# Side-chain swaps in an antibody Fv directed at janus-B

The binder covered a lysine-rich stretch of β-strands, with its adjoining loops and helical edges, on sex-regulated protein janus-B (janB) of *Drosophila pseudoobscura pseudoobscura*. All structures and effects reported here were computed rather than measured.

Target sequence: MKILNCFSLIGQCAKPILRTYTSPAADLLKLPRVDIKEGKLRYLLLSVYIHGETKHARTVVRGWNTDSHDDIYYKNVRAMEKLGLCTKCLGGGKMDNDESARKIKIHGSCKTFGAANHHKTKEILLSSSKYKNFNITVKK

Starting Fv: VH: EVQLVESGGGLVKPGGSLRLSCAASGFTFSDYSMSWVRQTPEKRLEWVAYISYGGSYTYFPDSVQGRFTISRDNAKNSLYLQMNSLRAEDTAVYYCAREEWGDWEGFDYWGQGTTVTVSS VL: DIVMTQTPLSLSVTPGQPASISCKSSQSLLDSDGKTYLNWYLQKPGQSPQLLIYEVSNRFSGVPDRFSGSGSGTDFTLKISRVEAEDVGVYYCMQGTHFPWTFGGGTKVEIK

Computed backbone of the complex, before any changes:
Amino acid sequence: MKILNCFSLIGQCAKPILRTYTSPAADLLKLPRVDIKEGKLRYLLLSVYIHGETKHARTVVRGWNTDSHDDIYYKNVRAMEKLGLCTKCLGGGKMDNDESARKIKIHGSCKTFGAANHHKTKEILLSSSKYKNFNITVKK
Amino acid sequence: EVQLVESGGGLVKPGGSLRLSCAASGFTFSDYSMSWVRQTPEKRLEWVAYISYGGSYTYFPDSVQGRFTISRDNAKNSLYLQMNSLRAEDTAVYYCAREEWGDWEGFDYWGQGTTVTVSS
Amino acid sequence: DIVMTQTPLSLSVTPGQPASISCKSSQSLLDSDGKTYLNWYLQKPGQSPQLLIYEVSNRFSGVPDRFSGSGSGTDFTLKISRVEAEDVGVYYCMQGTHFPWTFGGGTKVEIK
């Protein structure tokens, strides 16, 4: 698998990031660890970090009801660039998120980025207040 | 053996309403998402409703959006389709169908169907 | 909506001879997960549809190995290596990659 974006190898984005008066470090700490919709979702596991500082990465889960994993990736890349942050995709998959049943099924992969570590995704979901009491199953 | 048995079909006038039921057995119903698929008199197959295994979310094609409602009662192993504002083009045999979870998109088992006729 | 076009509309086959059915989609059925959700169903006379092939080429449980599926992108084929009397009915392709899920118009297979 090949990550072709310019920032994943050296922590730099393809364009200079216009700095604001907001701190990238503060923005990184404020990022939700989990942002997933209800429904049949595609999801990505993303590493987000301050430009040039890959050791200060934060792993987040992003799941949308969209036709393509690429839509999720580019939407998140654009959002992170506005905050002065860079993004590396750690893989993807699919989720069936049924909040009435408090049950999430995690499976599958992403062609562009490969399969995420679904067990890591489960750990992150269970660490969140909304999903900590969900029954979360992983299927390869 | 997976079994799905539909009921509630009949003759109804345009603008009327009808509620279909599907009784499931031979599998853990609450583990599976379910759909309704209809077959027109011209023998065309059309997917018309989807409900998640817990009932938390539903999907519909534009042709029935706002007119049809899908629901389930997992304690009774039952799936329902409420059809309102019926039109002549809704005339069809209605099947309930089970979706295989997690591995692929499609319907692995179908019921025997119940006939809905919308006619003046 | 994805249009699924099947050819031929009907097919009359001598028993023991092969049959081939084409299904073409108006858009690629390759999902961003790397899989292609193209399925085949058979509806025998007086019965409901039954799953034959899922994900292009995988035979569902209990389906004889004389049935095989192939294809990619927009072009797909179902083959029956030796048609038997029990194979009579209408064959439908179905795509599960793009919402809303859609079916082909059907191909009727009958014995000469």
């Amino acid at each position: 698998m090949k990550i072709l974006n310019c920032f994943s190898l050296i922590g730099q984005c393809a364009k200079p990031i216009l700095r604001t008066y907001t701190s990238p470090a503060a923005d990184l700490l404020k990022l939700p660890r989990v942002d997933i919709k209800e429904g049949k979702l595609r999801y990505l596991l993303l590493s987000v970090y301050i430009h040039g500082e890959t050791k200060h990465a934060r792993t987040v889960v992003r799941g949308w009801n969209t036709d393509s994993h690429d839509d999720i990736y580019y939407k998140n890349v654009r959002a992170m660039e506005k905050l002065g942050l860079c993004t590396k995709c750690l893989g993807g998959g699919k989720m069936d998120n049924d909040e009435s049943a408090r049950k999430i099924k995690i499976h599958g992969s992403c062609k562009t980025f490969g399969a995420a570590n679904h067990h890591k995704t489960k750990e992150i979901l269970l660490s969140s207040s909304k999903y900590k009491n969900f029954n979360i199953t992983v299927k390869k | 053996e997976v079994q799905l048995v539909e009921s509630g079909g009949g003759l109804v006038k345009p603008g009327g309403s009808l509620r279909l039921s599907c009784a499931a057995s031979g599998f853990t119903f609450s583990d599976y998402s379910m759909s309704w698929v209809r077959q027109t008199p011209e023998k065309r197959l059309e997917w018309v409703a989807y409900i998640s295994y817990g009932g938390s979310y539903t999907y519909f094609p534009d042709s029935v959006q706002g007119r049809f409602t899908i629901s389930r009662d997992n304690a009774k192993n039952s799936l329902y389709l409420q059809m309102n504002s019926l039109r002549a083009e809704d005339t069809a045999v209605y099947y309930c169908a089970r979706e295989e979870w997690g591995d692929w998109e499609g319907f692995d088992y179908w019921g025997q169907g119940t006939t809905v006729t919308v006619s003046s | 909506d994805i249009v699924m076009t099947q050819t031929p509309l009907s097919l009359s086959v001598t028993p023991g001879q092969p049959a081939s059915i084409s299904c073409k989609s108006s858009q690629s059925l390759l999902d961003s997960d790397g899989k292609t959700y193209l399925n085949w169903y058979l509806q025998k006379p007086g019965q409901s549809p039954q799953l034959l092939i899922y994900e292009v080429s995988n035979r569902f449980s209990g389906v004889p190995d004389r049935f095989s599926g192939s294809g990619s992108g927009t072009d797909f084929t179902l083959k029956i290596s030796r048609v038997e009397a029990e194979d009579v009915g209408v064959y439908y392709c179905m795509q599960g990659t793009h919402f809303p899920w859609t079916f082909g118009g059907g191909t009727k297979v009958e014995i000469k």

Residues were numbered sequentially along each chain, not by an antibody scheme. In the starting model, heavy CDR-H2 gathered around target D98, heavy E99 and E105 paired with target K40, and light CDR-L1 met target R42, H69 and K94.

## Round 1: heavy S56T and light D33V

These swaps sharply lowered predicted affinity relative to the starting design. Heavy S56 had hydrogen-bonded to target E38 and the D98–S100 segment, while light D33 had formed a salt bridge with target K94. The variant had no reliable pose. Valine cannot pair with lysine, and threonine's extra methyl may have crowded its site, but neither swap was tested alone.

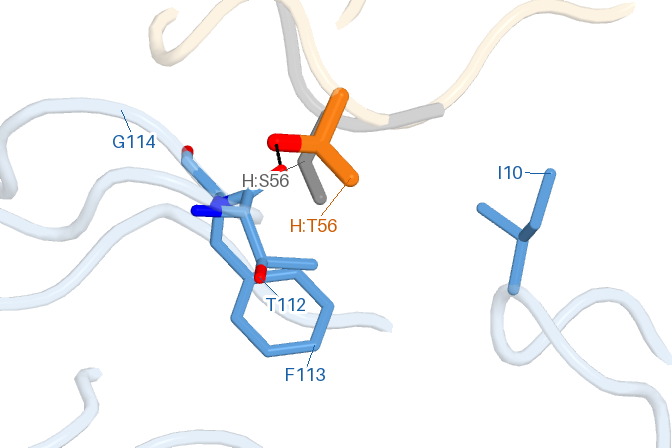
Heavy S56T near target I10, T112, F113 and G114, with the old binder laid onto the new pose (old side chain gray, new orange, target residues blue). Only one of the repeated predictions is pictured each time, with dashes for its possible hydrogen bonds; the discussion ignores those that don't recur across predictions.

## Round 2: heavy A97T/E99D/E105Y

When introduced into the binder, these swaps severely impaired predicted binding. Heavy E99 and E105 had both formed salt bridges with target K40, whereas neither the shorter aspartate nor the neutral tyrosine kept a stable contact. Heavy position 97 stayed off the interface. Depriving K40 of both partners was a plausible cause.

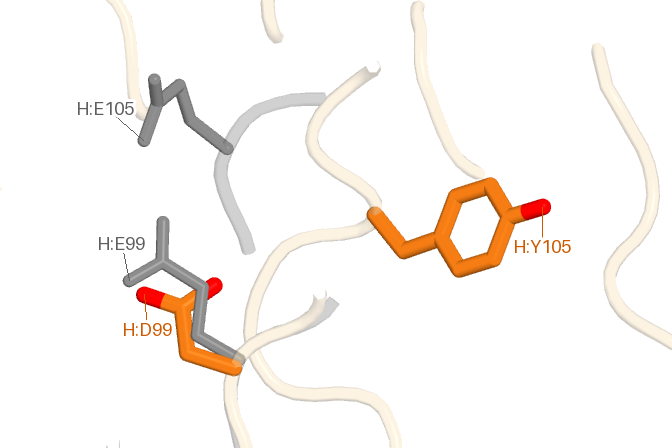
Heavy E99D/E105Y, with the old binder laid onto the new pose and no target residue close enough to draw.

## Round 3: light K35Y

The predicted affinity of this variant came out behind the running best, still the starting design. Neither residue engaged the target consistently, although light D33 lost its backbone hydrogen bond to target S109 and heavy Y53 ceased to rest against target D96. The cost was presumably indirect.

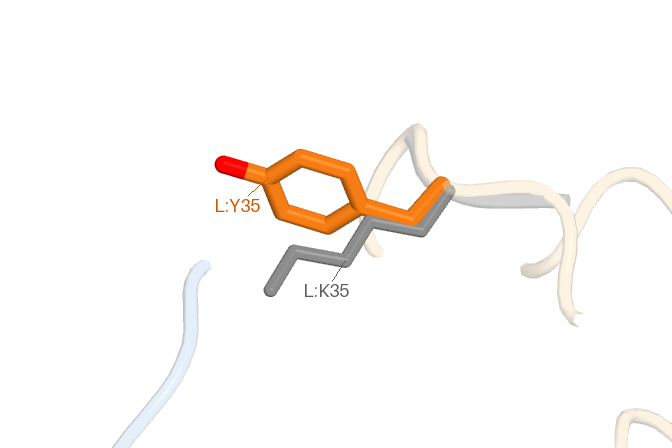
Light K35Y, with no target residue within drawing range.

## Round 4: heavy E99Y/G106A

This pair raised predicted affinity and was carried forward. Heavy Y99 replaced the salt bridge to target K40 with a hydrogen bond, while heavy E105 still supplied a countercharge. Heavy A106, like the glycine, made no lasting contact. Elsewhere, heavy Y53 gained packing against target A101, heavy W101 against target K94, and heavy Y57 hydrogen-bonded to target D96. Tyrosine may have reached where aspartate could not, and alanine may have stiffened the loop, but their contributions were not separated.

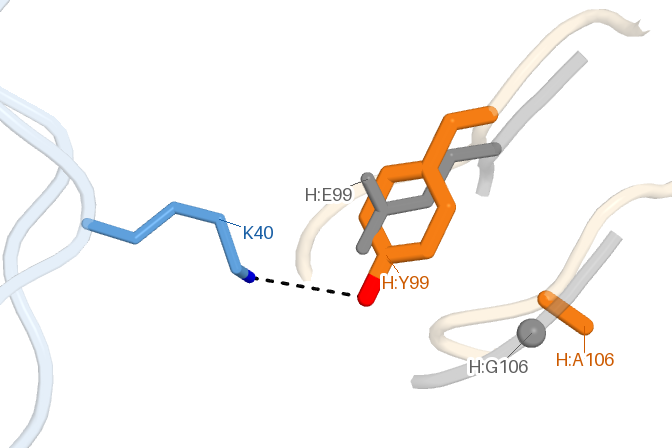
Heavy E99Y/G106A with target K40.

## Round 5: light G96A/F99W/W101Y

Introduced together, these swaps impaired modelled binding. Light F99 and W101 had both lain against target K40. Tryptophan at light 99 preserved that contact, the smaller tyrosine at light 101 only grazed the lysine, and light 96 remained uninvolved. Heavy Y99 also lost its hydrogen bond to K40, and heavy Y59 its packing there, suggesting a loosened aromatic enclosure.

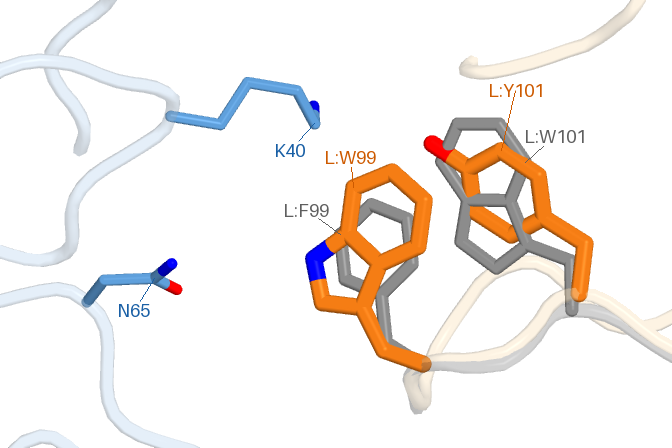
Light F99W/W101Y with target K40 and N65.

## Round 6: heavy D103E/W104L and light F99Y

In predicted affinity this variant came out slightly ahead, and it became the running best. Heavy D103 had brushed target K139, and E103 instead brushed target H107 and K140. Heavy 104 had no stable contact in either form, and light Y99 gave up the phenylalanine's packing against target K40. These contacts did not explain the small gain.

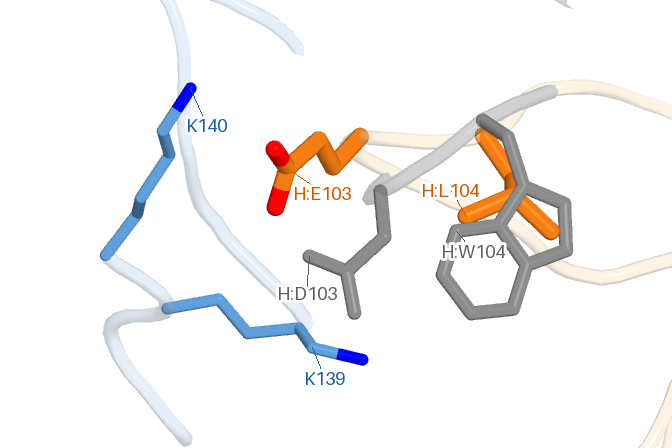
Heavy D103E/W104L with target K139 and K140.

## Round 7: light S32T

The effect of this swap was a slight fall in predicted affinity. Threonine retained serine's hydrogen bonds to target R42, H69 and K111 and its fit against target S68. Farther away, heavy W101 lost contact with target K139, and heavy Y59 gained a hydrogen bond to target N65. The added methyl may have shifted the pose a little.

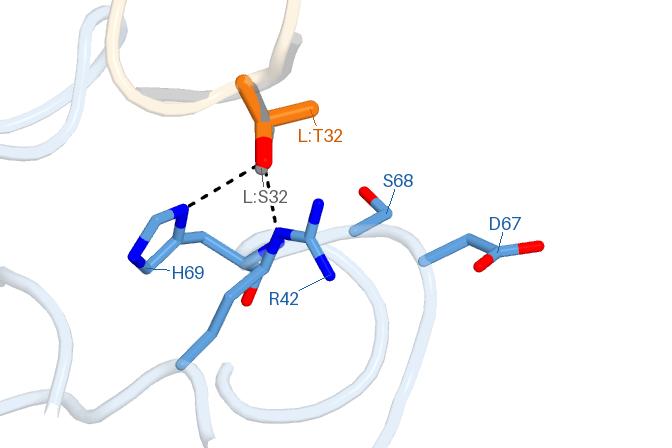
Light S32T among target R42, D67, S68 and H69.

## Round 8: light K35R

When introduced alone, this swap had essentially no effect on predicted binding and was not retained. Lysine had only skimmed target H107, whereas arginine hydrogen-bonded to it. An exposed hydrogen bond competes with water, which may explain why it added so little.

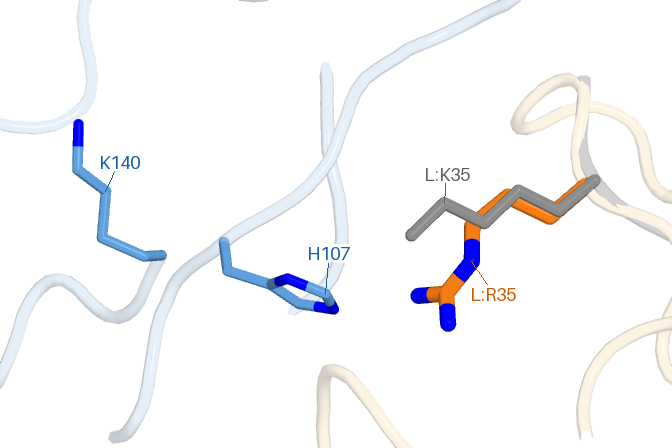
Light K35R with target H107 and K140.

## Round 9: heavy E105Q and light L30W

Set against the running best, this variant fell behind in computed affinity. Heavy Q105 exchanged the salt bridge with target K40 for glancing contacts, and light W30 scarcely reached target K111, against which leucine had packed. New backbone hydrogen bonds from heavy W101 and G102 evidently did not compensate. As in round 2, the result was consistent with a need for charge at heavy 105, without isolating it.

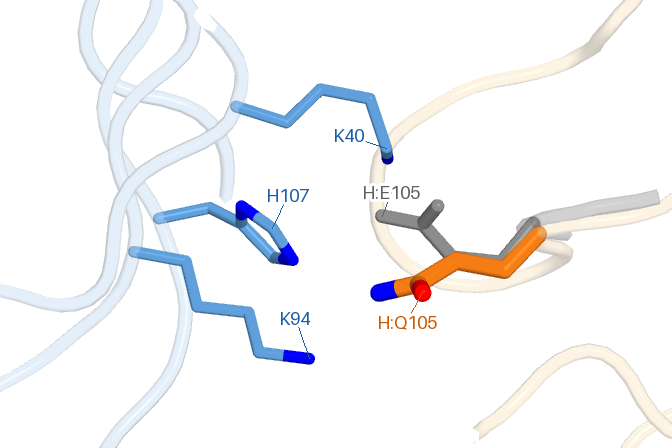
Heavy E105Q with target K40, K94 and H107.

## Round 10: light K35R/T97E/H98R

Together these swaps raised predicted affinity, and all were carried forward. Light H98 had lacked a stable contact, but R98 lay against target D67, forming a salt bridge and a hydrogen bond to its backbone, despite the like charge of nearby target R42. Light 35 and 97 remained in marginal contact with target H107 and R42, respectively. The D67 pairing was the most visible change, though this round could not establish it as the cause.

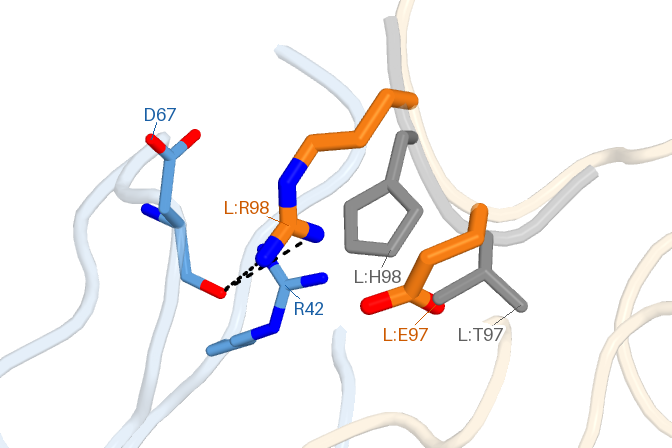
Light T97E/H98R with target R42 and D67.

## Round 11: light G96S

Placed in the running best, this swap left predicted binding about the same and was not kept. Neither glycine nor serine held a target contact. Heavy W101 gained packing against target K40 and a backbone hydrogen bond to target K139, without evident benefit.

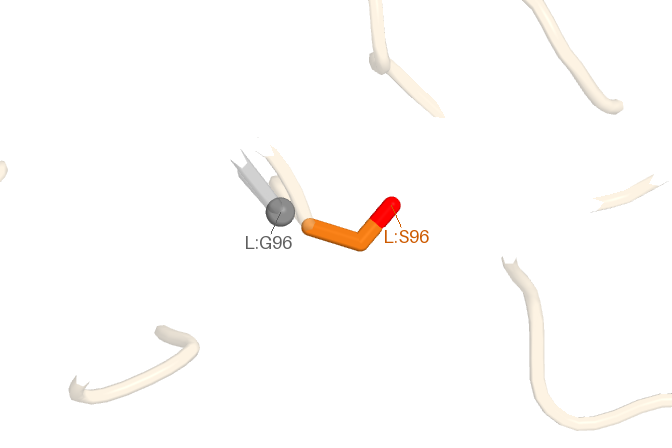
Light G96S, with no target residue near enough to show.

## Round 12: light G96S/R98H

The expected affinity of this variant came out about even with the running best, which stood. Restoring histidine removed the contacts with target D67, along with the close approach to target R42, while light S96 again made none. Since G96S alone had been neutral, light R98 appeared dispensable, perhaps because attraction and repulsion cancelled. The gain in round 10 may therefore have involved light T97E, alone or with K35R.

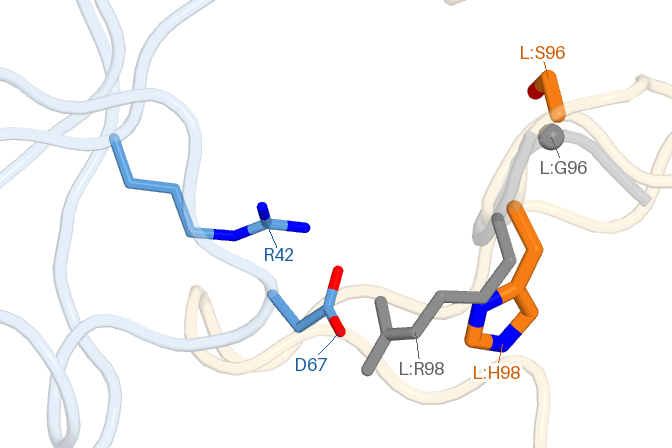
Light G96S/R98H with target R42 and D67.

## Round 13: light D31Q

This single swap greatly lowered predicted affinity. Light D31 had formed salt bridges with both target R42 and K94, whereas glutamine kept only a hydrogen bond to R42. Heavy CDR-H2 contacts also shifted, with heavy Y50 no longer resting on target K40. A neutral amide apparently could not replace a carboxylate shared between two cations.

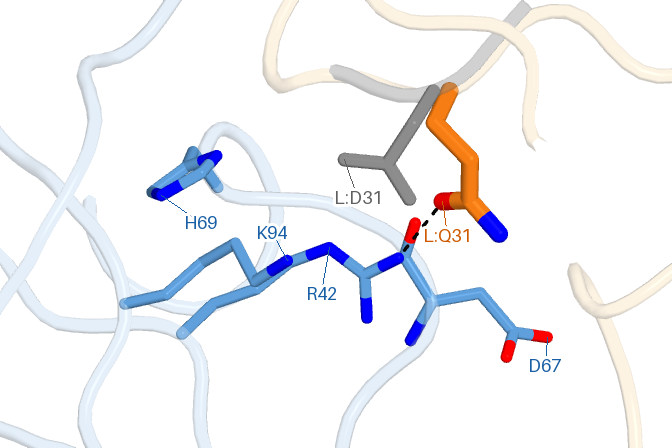
Light D31Q with target R42, D67, H69 and K94.

## Round 14: heavy E103Y and light R35K/G96S

On introduction, these swaps severely impaired predicted binding and were discarded. Heavy E103 and light G96 had held no stable contacts, light R35 had merely grazed target H107, and the variant could not be placed with confidence. Both light-chain exchanges had been neutral in other settings, so suspicion fell on heavy E103Y or the combination. Lost negative charge near a basic surface was one possibility, but the contacts offered no explanation.

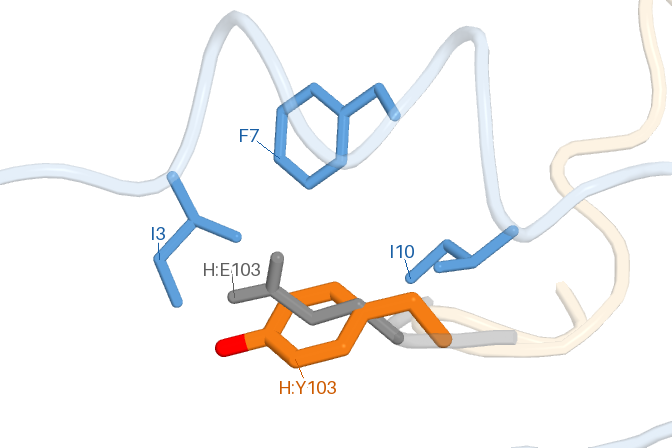
Heavy E103Y near target I3, F7 and I10, with the old binder laid onto the new pose.

## The resulting design and the target's preferences

The best design came from round 10 and carried heavy E99Y/D103E/W104L/G106A and light K35R/T97E/H98R/F99Y. Its predicted binding was far better than that of the start, and its interface was modelled with confidence.

Final Fv: VH: EVQLVESGGGLVKPGGSLRLSCAASGFTFSDYSMSWVRQTPEKRLEWVAYISYGGSYTYFPDSVQGRFTISRDNAKNSLYLQMNSLRAEDTAVYYCARYEWGELEAFDYWGQGTTVTVSS VL: DIVMTQTPLSLSVTPGQPASISCKSSQSLLDSDGRTYLNWYLQKPGQSPQLLIYEVSNRFSGVPDRFSGSGSGTDFTLKISRVEAEDVGVYYCMQGERYPWTFGGGTKVEIK

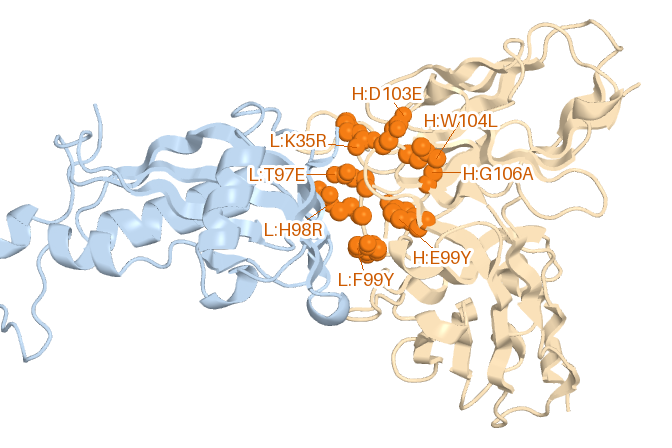
The final complex, with the target pale blue, the binder pale orange and side chains that differ from the start as orange spheres.

The predictions favored carboxylates facing the target's basic residues. The clearest case was light D31, between target R42 and K94. Combined swaps also supported light D33 against target K94 and heavy E105 against target K40. Around K40, they favored aromatic neighbors, including heavy Y99 and light W101, and serine appeared preferable at the hydrogen-bonding positions light 32 and, less certainly, heavy 56. Heavy Y53 and W101 packed broadly across the target's strands, although neither was varied.

The changes to avoid, on these predictions, were neutralizing those acids, loosening the enclosure of target K40, and placing tyrosine at light 35 or, more tentatively, heavy 103. An extra hydrogen bond or salt bridge at the margin did not by itself ensure higher predicted affinity.